A nanobody against a DUF1801 domain-containing protein

The target, a DUF1801 domain-containing protein from a Hyphomicrobiales bacterium: MATGPHRWLKVAMANSDSFPLVFAELKQLFVPYVARLVVTGDNASEYALDAPASTPYPKGLFFGSVRLGKRYVSYHLMPVYLFPDLLDGITDPLRKRMQGKSCFNFTRLDAALVAELSELTDAGFVRYRQAEIV

The starting nanobody (VHH), numbered sequentially rather than by an antibody scheme: QVQLVESGGGVVQAGGSLRLSCAASGSTDGIITMAWYRQAPGNVRRLVAAIILITGSTNYEDSVRGRFTISRDNAENTVSLQMNSLKPEDTAIYYCNVERVPGGSGEIYDSWGQGTQVTVSS

The two are predicted to dock like this:
């Protein structure tokens, strides 16, 4: 396969080469909610969803997205910004992936982290429903 | 664009009170938080008080807790800061801030007012 300097350079680029697979798997975490949300972006580098129009937000409100970036794949979950107590119970490994108040960055997937993020996404959706945003 | 206009600043004696007001206009869809920041001479701008609009949950800097109250008018475009028991160290320019997350992009946009001076004399 790779040899010498070419192998070193190829290995250094391999993390970004796997990002489309990371993106696809993280996108699947939104699939259970698609019928109740509005897809606002759906291409090779971004999958984005809004809550539809509601009484508190007559023009809708951002729910979440997955964005393929140069250094990481970003999972943005707006419910944890609005309801920060959702973060009280997350594990240290997931917390270490956070950037800012509502984004989680990945270069590779860990099945335990993905399962935890799936549960957090469901909790976020429930909170949007309880607030009548969805 | 959101335009923010602060009012209510001025000069007041220590122990006195002021009420700041901030009116938001323009593209106000997707506002999730409204806040007041302040900046004293030679210092960085710091959070004073914030309110999450959907829940009404508030957060205060420790030095103002119990003295300042942030509130939102039912009109939904105005946020106020009631400042009681003012101290000389409260002297600063006070800035209104909103955070918006309009649909589609997922970016959180900050908008800032021009600031209003509060001066507390001893």
């Amino acid at each position: 396969m790779a040899t010498g300097p070419h192998r070193w350079l190829k290995v250094a680029m391999a993390n970004s080469d796997s990002f489309p697979l990371v993106f696809a798997e993280l996108k699947q975490l939104f699939v259970p909610y698609v019928a109740r949300l509005v897809v606002t972006g759906d291409n090779a580098s971004e999958y984005a969803l809004d809550a539809p129009a509601s009484t508190p937000y007559p023009k809708g409100l951002f729910f979440g997205s997955v964005r393929l970036g140069k250094r990481y794949v970003s999972y943005h979950l707006m419910p944890v910004y609005l309801f920060p107590d959702l973060l009280d119970g997350i594990t240290d490994p997931l917390r270490k992936r956070m950037q800012g108040k509502s984004c989680f960055n990945f270069t590779r997937l860990d099945a335990a982290l993905v399962a935890e993020l799936s549960e957090l996404t469901d909790a976020g959706f429930v909170r949007y429903r309880q607030a009548e945003i969805v | 664009q959101v335009q923010l206009v602060e009012s209510g600043g001025g000069v007041v004696q220590a122990g006195g009170s002021l009420r700041l007001s901030c009116a938001a206009s323009g593209s106000t869809d997707g506002i999730i938080t409204m806040a007041w920041y302040r900046q004293a001479p030679g210092n960085v701008r710091r959070l004073v008080a914030a309110i999450i609009l959907i829940t009404g949950s508030t957060n205060y800097e420790d030095s103002v807790r119990g003295r300042f109250t942030i509130s939102r008018d039912n009109a939904e475009n105005t946020v106020s800061l009631q400042m009681n028991s003012l101290k000389p160290e409260d002297t600063a320019i006070y800035y209104c801030n909103v955070e918006r997350v309009p649909g589609g992009s997922g970016e959180i946009y900050d908008s800032w007012g021009q600031g209003t001076q509060v001066t507390v004399s001893s």

The target site combined a largely nonpolar surface (Tyr57, Phe62, Met78, Tyr81, Leu82, Phe83, Pro84, Ile133) with polar residues such as Asp50, Lys59, Arg67, His76 and Lys101. The nanobody approached Tyr57, Lys59, Tyr81 and Leu82 with CDR1, and Phe83 and Ile133 with CDR2. CDR3 met Phe62, Met78 and Tyr81, and its backbone hydrogen-bonded to Asp50, Arg67 and His76.

However plausible they seem, the structures and binding effects described here were only predicted, never measured. All substitutions were in the nanobody, and each design was compared with the best so far, called the parent sequence.

1. P102F and G106Q, both in CDR3, were predicted to be tolerated, with no clear gain or loss. Phe102 only grazed the target's Phe62, as proline had. Gln106 traded glycine's backbone hydrogen bond to His76 for hydrogen bonds to the target's Glu46, Ser65 and Arg67, and lay against Phe62. The nanobody's Ser105 lost its own bond to Arg67, so gains and losses may have cancelled. The starting sequence remained the parent.

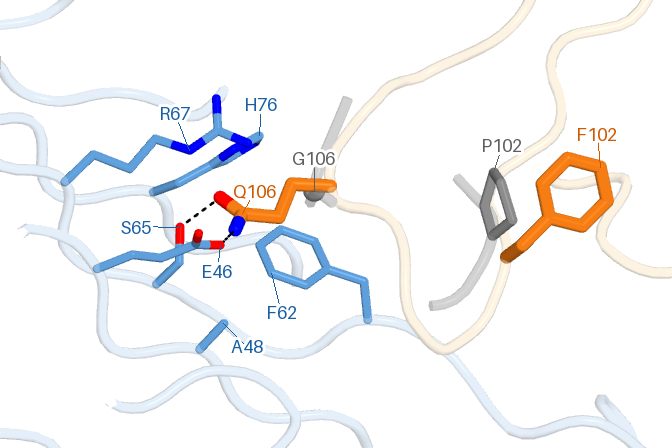
G106Q and P102F with target Glu46, Phe62, Ser65, Arg67 and His76; in the close-ups, old side chains are gray, new ones orange and target residues blue. The close-ups each come from a single predicted structure, whose polar contacts are dashed; some don't hold up in repeat predictions, and the text doesn't count them.

2. With T33K in CDR1 and I52Y in CDR2, the design outperformed the parent sequence in silico. Neither Thr33 nor Lys33 touched the target consistently, and Tyr52 lost isoleucine's faint contact with the target's Leu82 and Pro84. The nanobody's Ile54 moved from Pro56 toward Tyr57 and Leu82, while CDR3 gave up some nonpolar contact. These changes did not readily explain the gain. Both substitutions were carried forward.

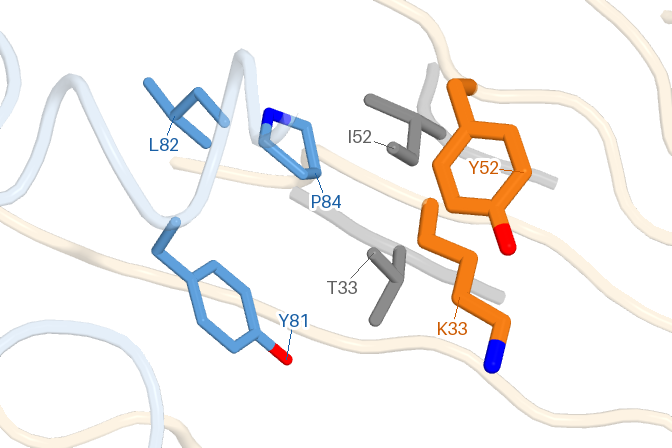
I52Y and T33K with target Tyr81, Leu82 and Pro84.

3. D29P in CDR1 and G104Q in CDR3 were predicted to impair binding severely. Asp29 had rested against the target's Lys59, and the backbone of Gly104 had hydrogen-bonded to Asp50, but the variant could not be placed reliably on the target. Proline restricts a backbone and glycine frees it, so either change could have distorted its loop. Neither was kept.

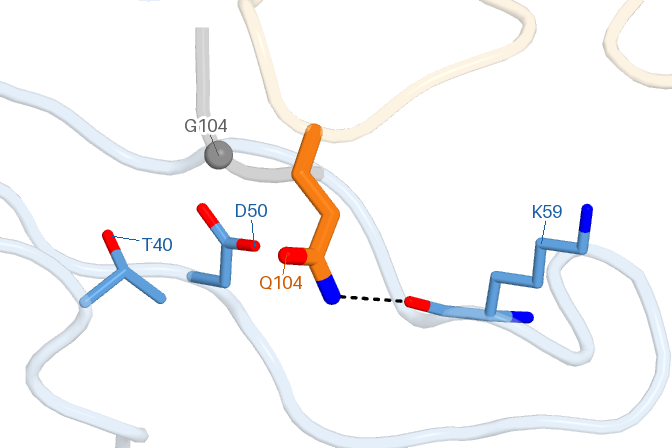
G104Q with target Thr40, Asp50 and Lys59.

4. The modelled interface improved with I31L in CDR1 and G106D in CDR3. Leu31 preserved the backbone hydrogen bond to the target's Tyr57. Where Gly106 had made only glancing contacts, aspartate lay against Phe62 and formed a salt bridge with Arg67, a natural partner for a carboxylate. The pose also shifted, bringing the nanobody's Ile32 onto Tyr57 and Tyr52 onto Pro84, although Gly104 lost its bond to Asp50 and Lys33 came near the like-charged target Lys101. Neither substitution could be credited alone, and the pair entered the parent sequence.

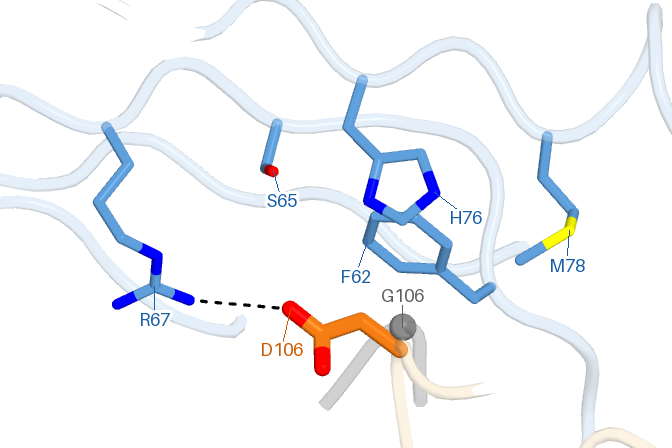
G106D with target Phe62, Ser65, Arg67, His76 and Met78.

5. A design carrying D29L and G30V in CDR1 was far less likely to bind, by the model. It had no dependable bound arrangement. In the parent, Asp29 met the target's Lys59 and Gly30 skimmed Tyr57. Removing a negative charge beside a lysine, or forcing a branched side chain into a glycine position, might each have unsettled the loop. The parent sequence stood.

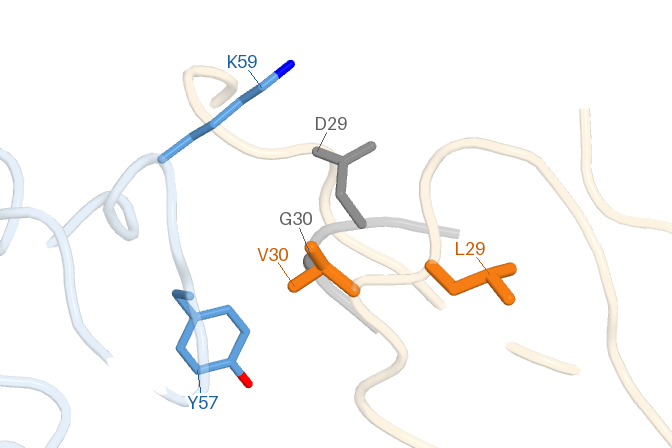
G30V and D29L with target Tyr57 and Lys59.

6. D29G in CDR1, with G103H and I108D in CDR3, was predicted to be highly damaging. Asp29 had touched the target's Lys59, Gly103 had passed close to Lys59 and Gly60, and Ile108 had leaned on Tyr81 and Lys101. No convincing complex emerged. A carboxylate at 108 would be a poor substitute for a hydrocarbon against an aromatic ring, but the effects could not be separated, and all were discarded.

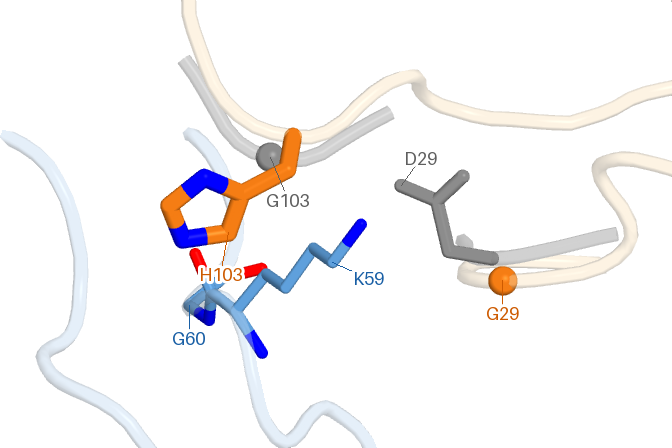
G103H and D29G with target Lys59 and Gly60, the variant laid onto the earlier design's pose.

7. Combining I32F in CDR1 with D106G and I108L in CDR3 gave a design that greatly underperformed in silico. Its position on the target was uncertain. Ile32 had fitted among the target's Tyr57, Tyr81 and Leu82, where a phenyl ring may have been too bulky. Glycine also removed the carboxylate that had paired with Arg67, and leucine altered the shape presented to Tyr81. The parent was unchanged.

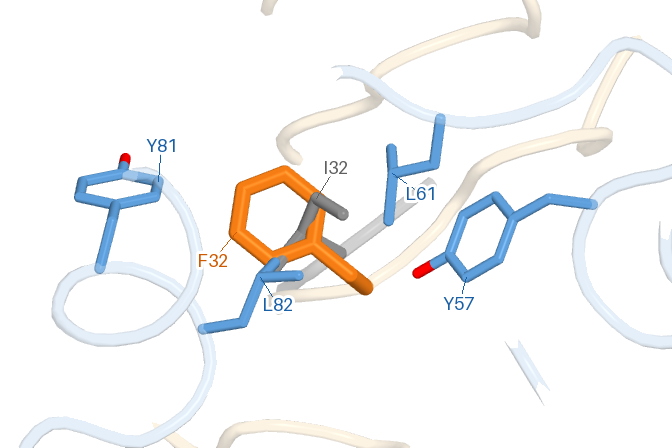
I32F with target Tyr57, Leu61, Tyr81 and Leu82.

8. The modelled interface deteriorated sharply with Y52F in CDR2 and E99S in CDR3. Phe52 nevertheless added the target's Tyr81 and Leu82 to tyrosine's contact with Pro84. Ser99 still hydrogen-bonded to Tyr81 but lacked the salt bridge that Glu99 made with Lys101 in the parent. Removing an acid where the nanobody's Lys33 had approached that lysine may have left repulsion unbalanced, though the contacts hardly accounted for so large a loss. Both were dropped.

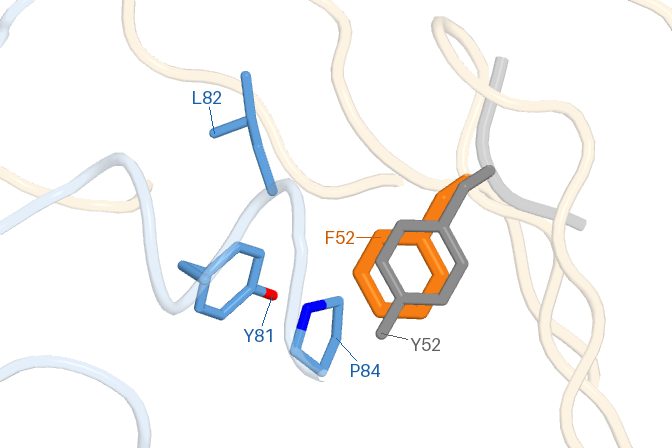
Y52F with target Tyr81, Leu82 and Pro84.

9. D29Y and I32T, both in CDR1, were predicted to impair binding. Tyr29 extended aspartate's contact with the target's Lys59 to Tyr57 and hydrogen-bonded to the backbone of Lys59 and Gly60. Thr32 gained a hydrogen bond to Tyr81 but no longer reached Tyr57, and the nanobody's Leu31 lost its backbone bond to that residue. The new polar contacts apparently did not repay the disturbance around Tyr57, and the parent was retained.

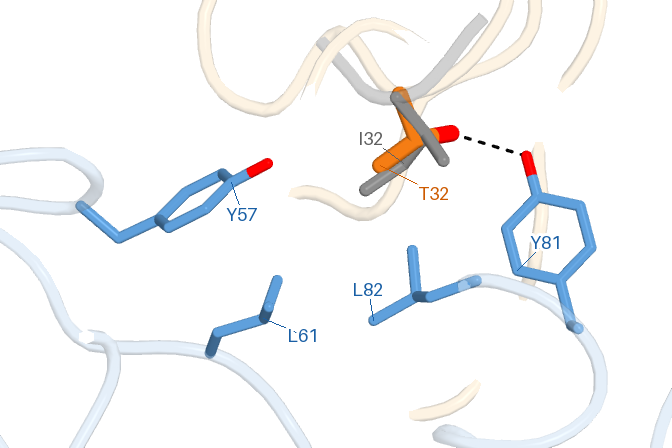
I32T with target Tyr57, Leu61, Tyr81 and Leu82.

10. With D29G in CDR1 and Y52R in CDR2, the nanobody was less likely to bind, by the model. Arg52 kept tyrosine's contact with the target's Pro84 and added a hydrogen bond to the backbone of Tyr81, whereas Gly29 let go of Lys59. The cost could have come from that loss or from placing a charge beside a nonpolar patch. Neither substitution was adopted.

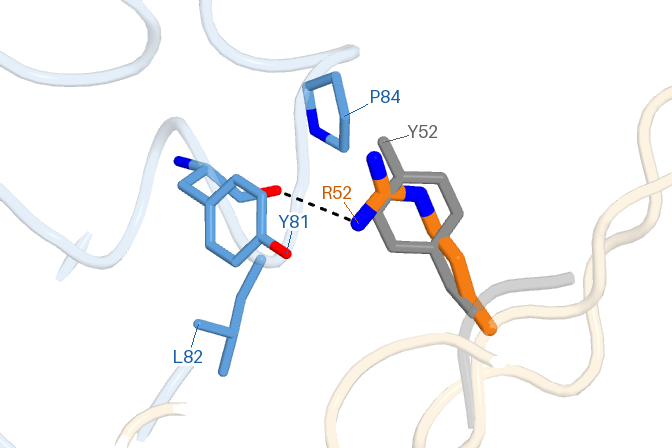
Y52R with target Tyr81, Leu82 and Pro84.

11. Pairing D29Y with the reversion L31I in CDR1 was predicted to be severely damaging. With no reliable placement, neither the former contact of Asp29 with the target's Lys59 nor the backbone bond from Leu31 to Tyr57 could be followed. Both new residues had appeared separately in well-defined complexes, which suggested that their effects depended on the surrounding sequence. The parent stayed in place.

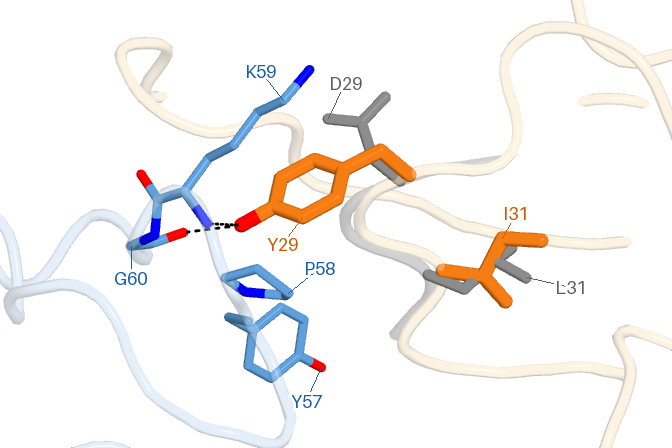
D29Y and L31I with target Tyr57, Pro58, Lys59 and Gly60.

12. G30W in CDR1 and Y52D in CDR2 made the design underperform in silico by a wide margin. The binding geometry was left unresolved. Tryptophan may have found no room where glycine had brushed the target's Tyr57, and aspartate offered little to the nonpolar ring of Pro84, which Tyr52 had covered. The pair was set aside.

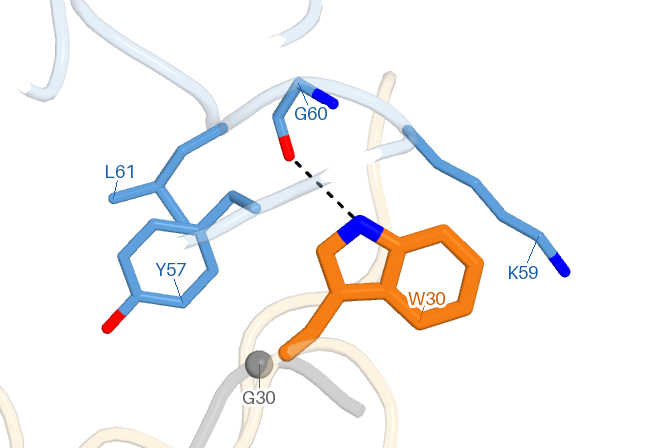
G30W with target Tyr57, Lys59, Gly60 and Leu61.

13. I32Y in CDR1 together with Y52R in CDR2 left the nanobody much less likely to bind, by the model. No credible complex was obtained. Arg52 had still reached the target's Pro84 in design 10, so suspicion fell on Tyr32, which, like phenylalanine, might have crowded the space that isoleucine filled between Tyr57, Tyr81 and Leu82. The parent sequence was kept.

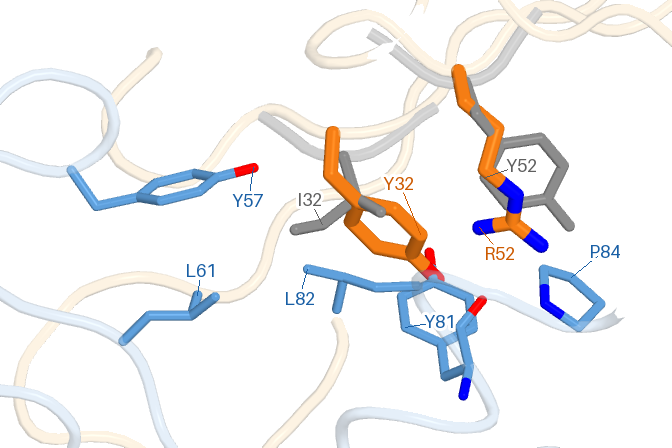
I32Y and Y52R with target Tyr57, Tyr81, Leu82 and Pro84, the variant laid onto the earlier design's pose.

14. S105I and D106N in CDR3 were predicted to impair binding greatly. Ile105 lost serine's light touch on the target's Phe62. Asn106 stayed against Phe62 and exchanged the Arg67 salt bridge for hydrogen bonds to Glu46, Ser65 and His76. Elsewhere, the nanobody's Tyr52 left Pro84 and Glu99 lost its salt bridge to Lys101. These losses, or a hydrophobic residue left without a partner at 105, may have contributed. Neither substitution was retained.

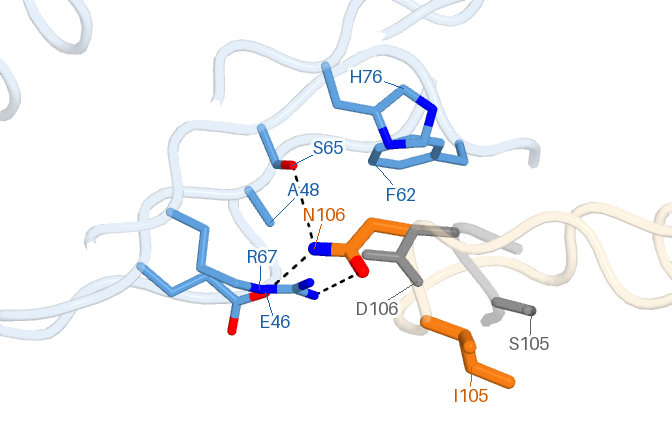
D106N and S105I with target Glu46, Phe62, Ser65, Arg67 and His76.

15. Y52I and T55S in CDR2, with D106S in CDR3, were predicted to be advantageous. The restored Ile52 reached the target's Leu82 as well as Pro84. Ser55 kept threonine's contact with Phe83 and added a hydrogen bond to the Leu82 backbone, while the nanobody's Ile54 left Tyr57 for Leu82, Ala131 and Ile133. Ser106 remained against Phe62. The salt bridges to Arg67 and Lys101 were both absent, so neither seemed essential, and a closer CDR2 fit plausibly compensated. This design became the parent sequence.

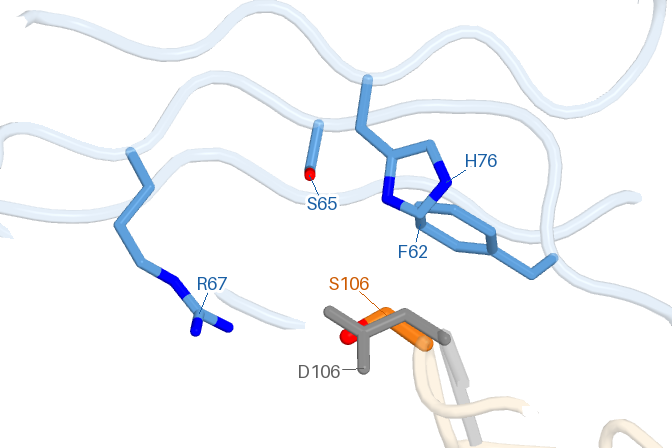
D106S with target Phe62, Ser65, Arg67 and His76.

16. After S105F and I108A in CDR3, the modelled interface deteriorated markedly. Phe105 made no lasting contact where serine had grazed the target's Phe62. Ala108 lost isoleucine's hold on Met78 and Tyr81, presumably because a methyl group was too short, and the nanobody's Ile54 slipped off Ile133. Lost nonpolar contact was a likely cause, although Phe105 may have shared the blame. Both were rejected.

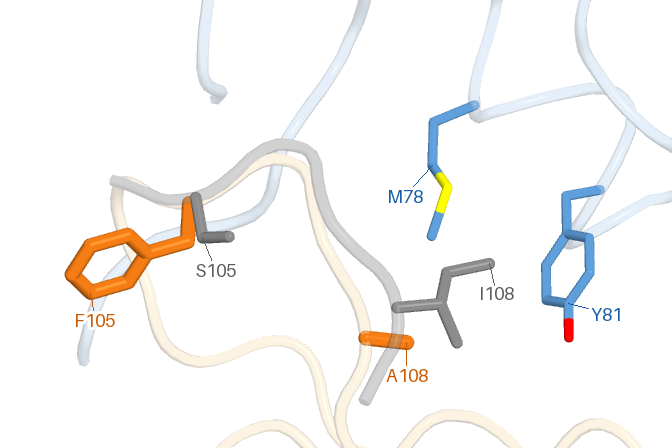
I108A and S105F with target Met78 and Tyr81.

Design 15 was the best overall, with a confidently modelled interface, and it far outperformed the starting nanobody in silico. Its net substitutions were I31L, T33K, T55S and G106S.

The final sequence: QVQLVESGGGVVQAGGSLRLSCAASGSTDGLIKMAWYRQAPGNVRRLVAAIILISGSTNYEDSVRGRFTISRDNAENTVSLQMNSLKPEDTAIYYCNVERVPGGSSEIYDSWGQGTQVTVSS

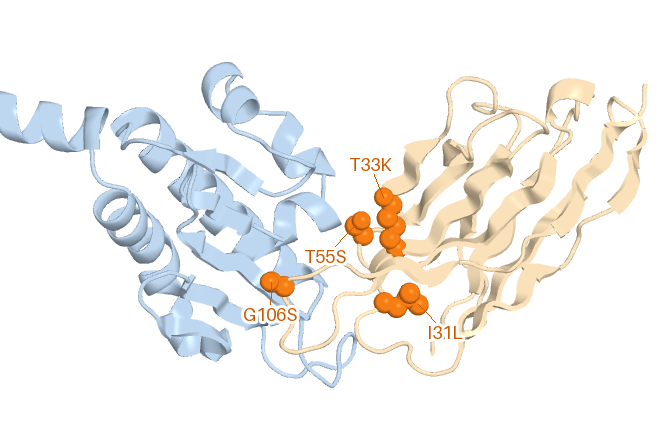
The whole final complex, with the target pale blue, the nanobody pale orange and side chains that differ from the start as orange spheres.

The predictions favored a binder that covered the target's nonpolar surface with aliphatic side chains. Ile32 served Tyr57, Tyr81 and Leu82; Ile52 served Leu82 and Pro84; Ile54 spanned Pro56, Leu82, Phe83, Ala131 and Ile133; and Ile108 covered Met78 and Tyr81. Hydrogen bonds completed the fit, from the nanobody's Ser55 to the Leu82 backbone, from Glu99 to Tyr81, and from the backbones of Leu31 and Gly104 to Tyr57 and Asp50. Position 106, beside the target's Phe62, accepted serine, aspartate or glutamine in suitable company, and position 52 also accepted tyrosine.

The predictions also favored keeping Asp29 beside the target's Lys59, glycine at 30, 103 and 104, and Glu99. They disfavored designs with aromatic or polar replacements for Ile32, a charge at 52, a large hydrophobic residue at 105, or any of the replacements tried for Ile108. Because substitutions always came in groups, these preferences remained inferences, and extra hydrogen bonds alone were no guarantee of better predicted binding.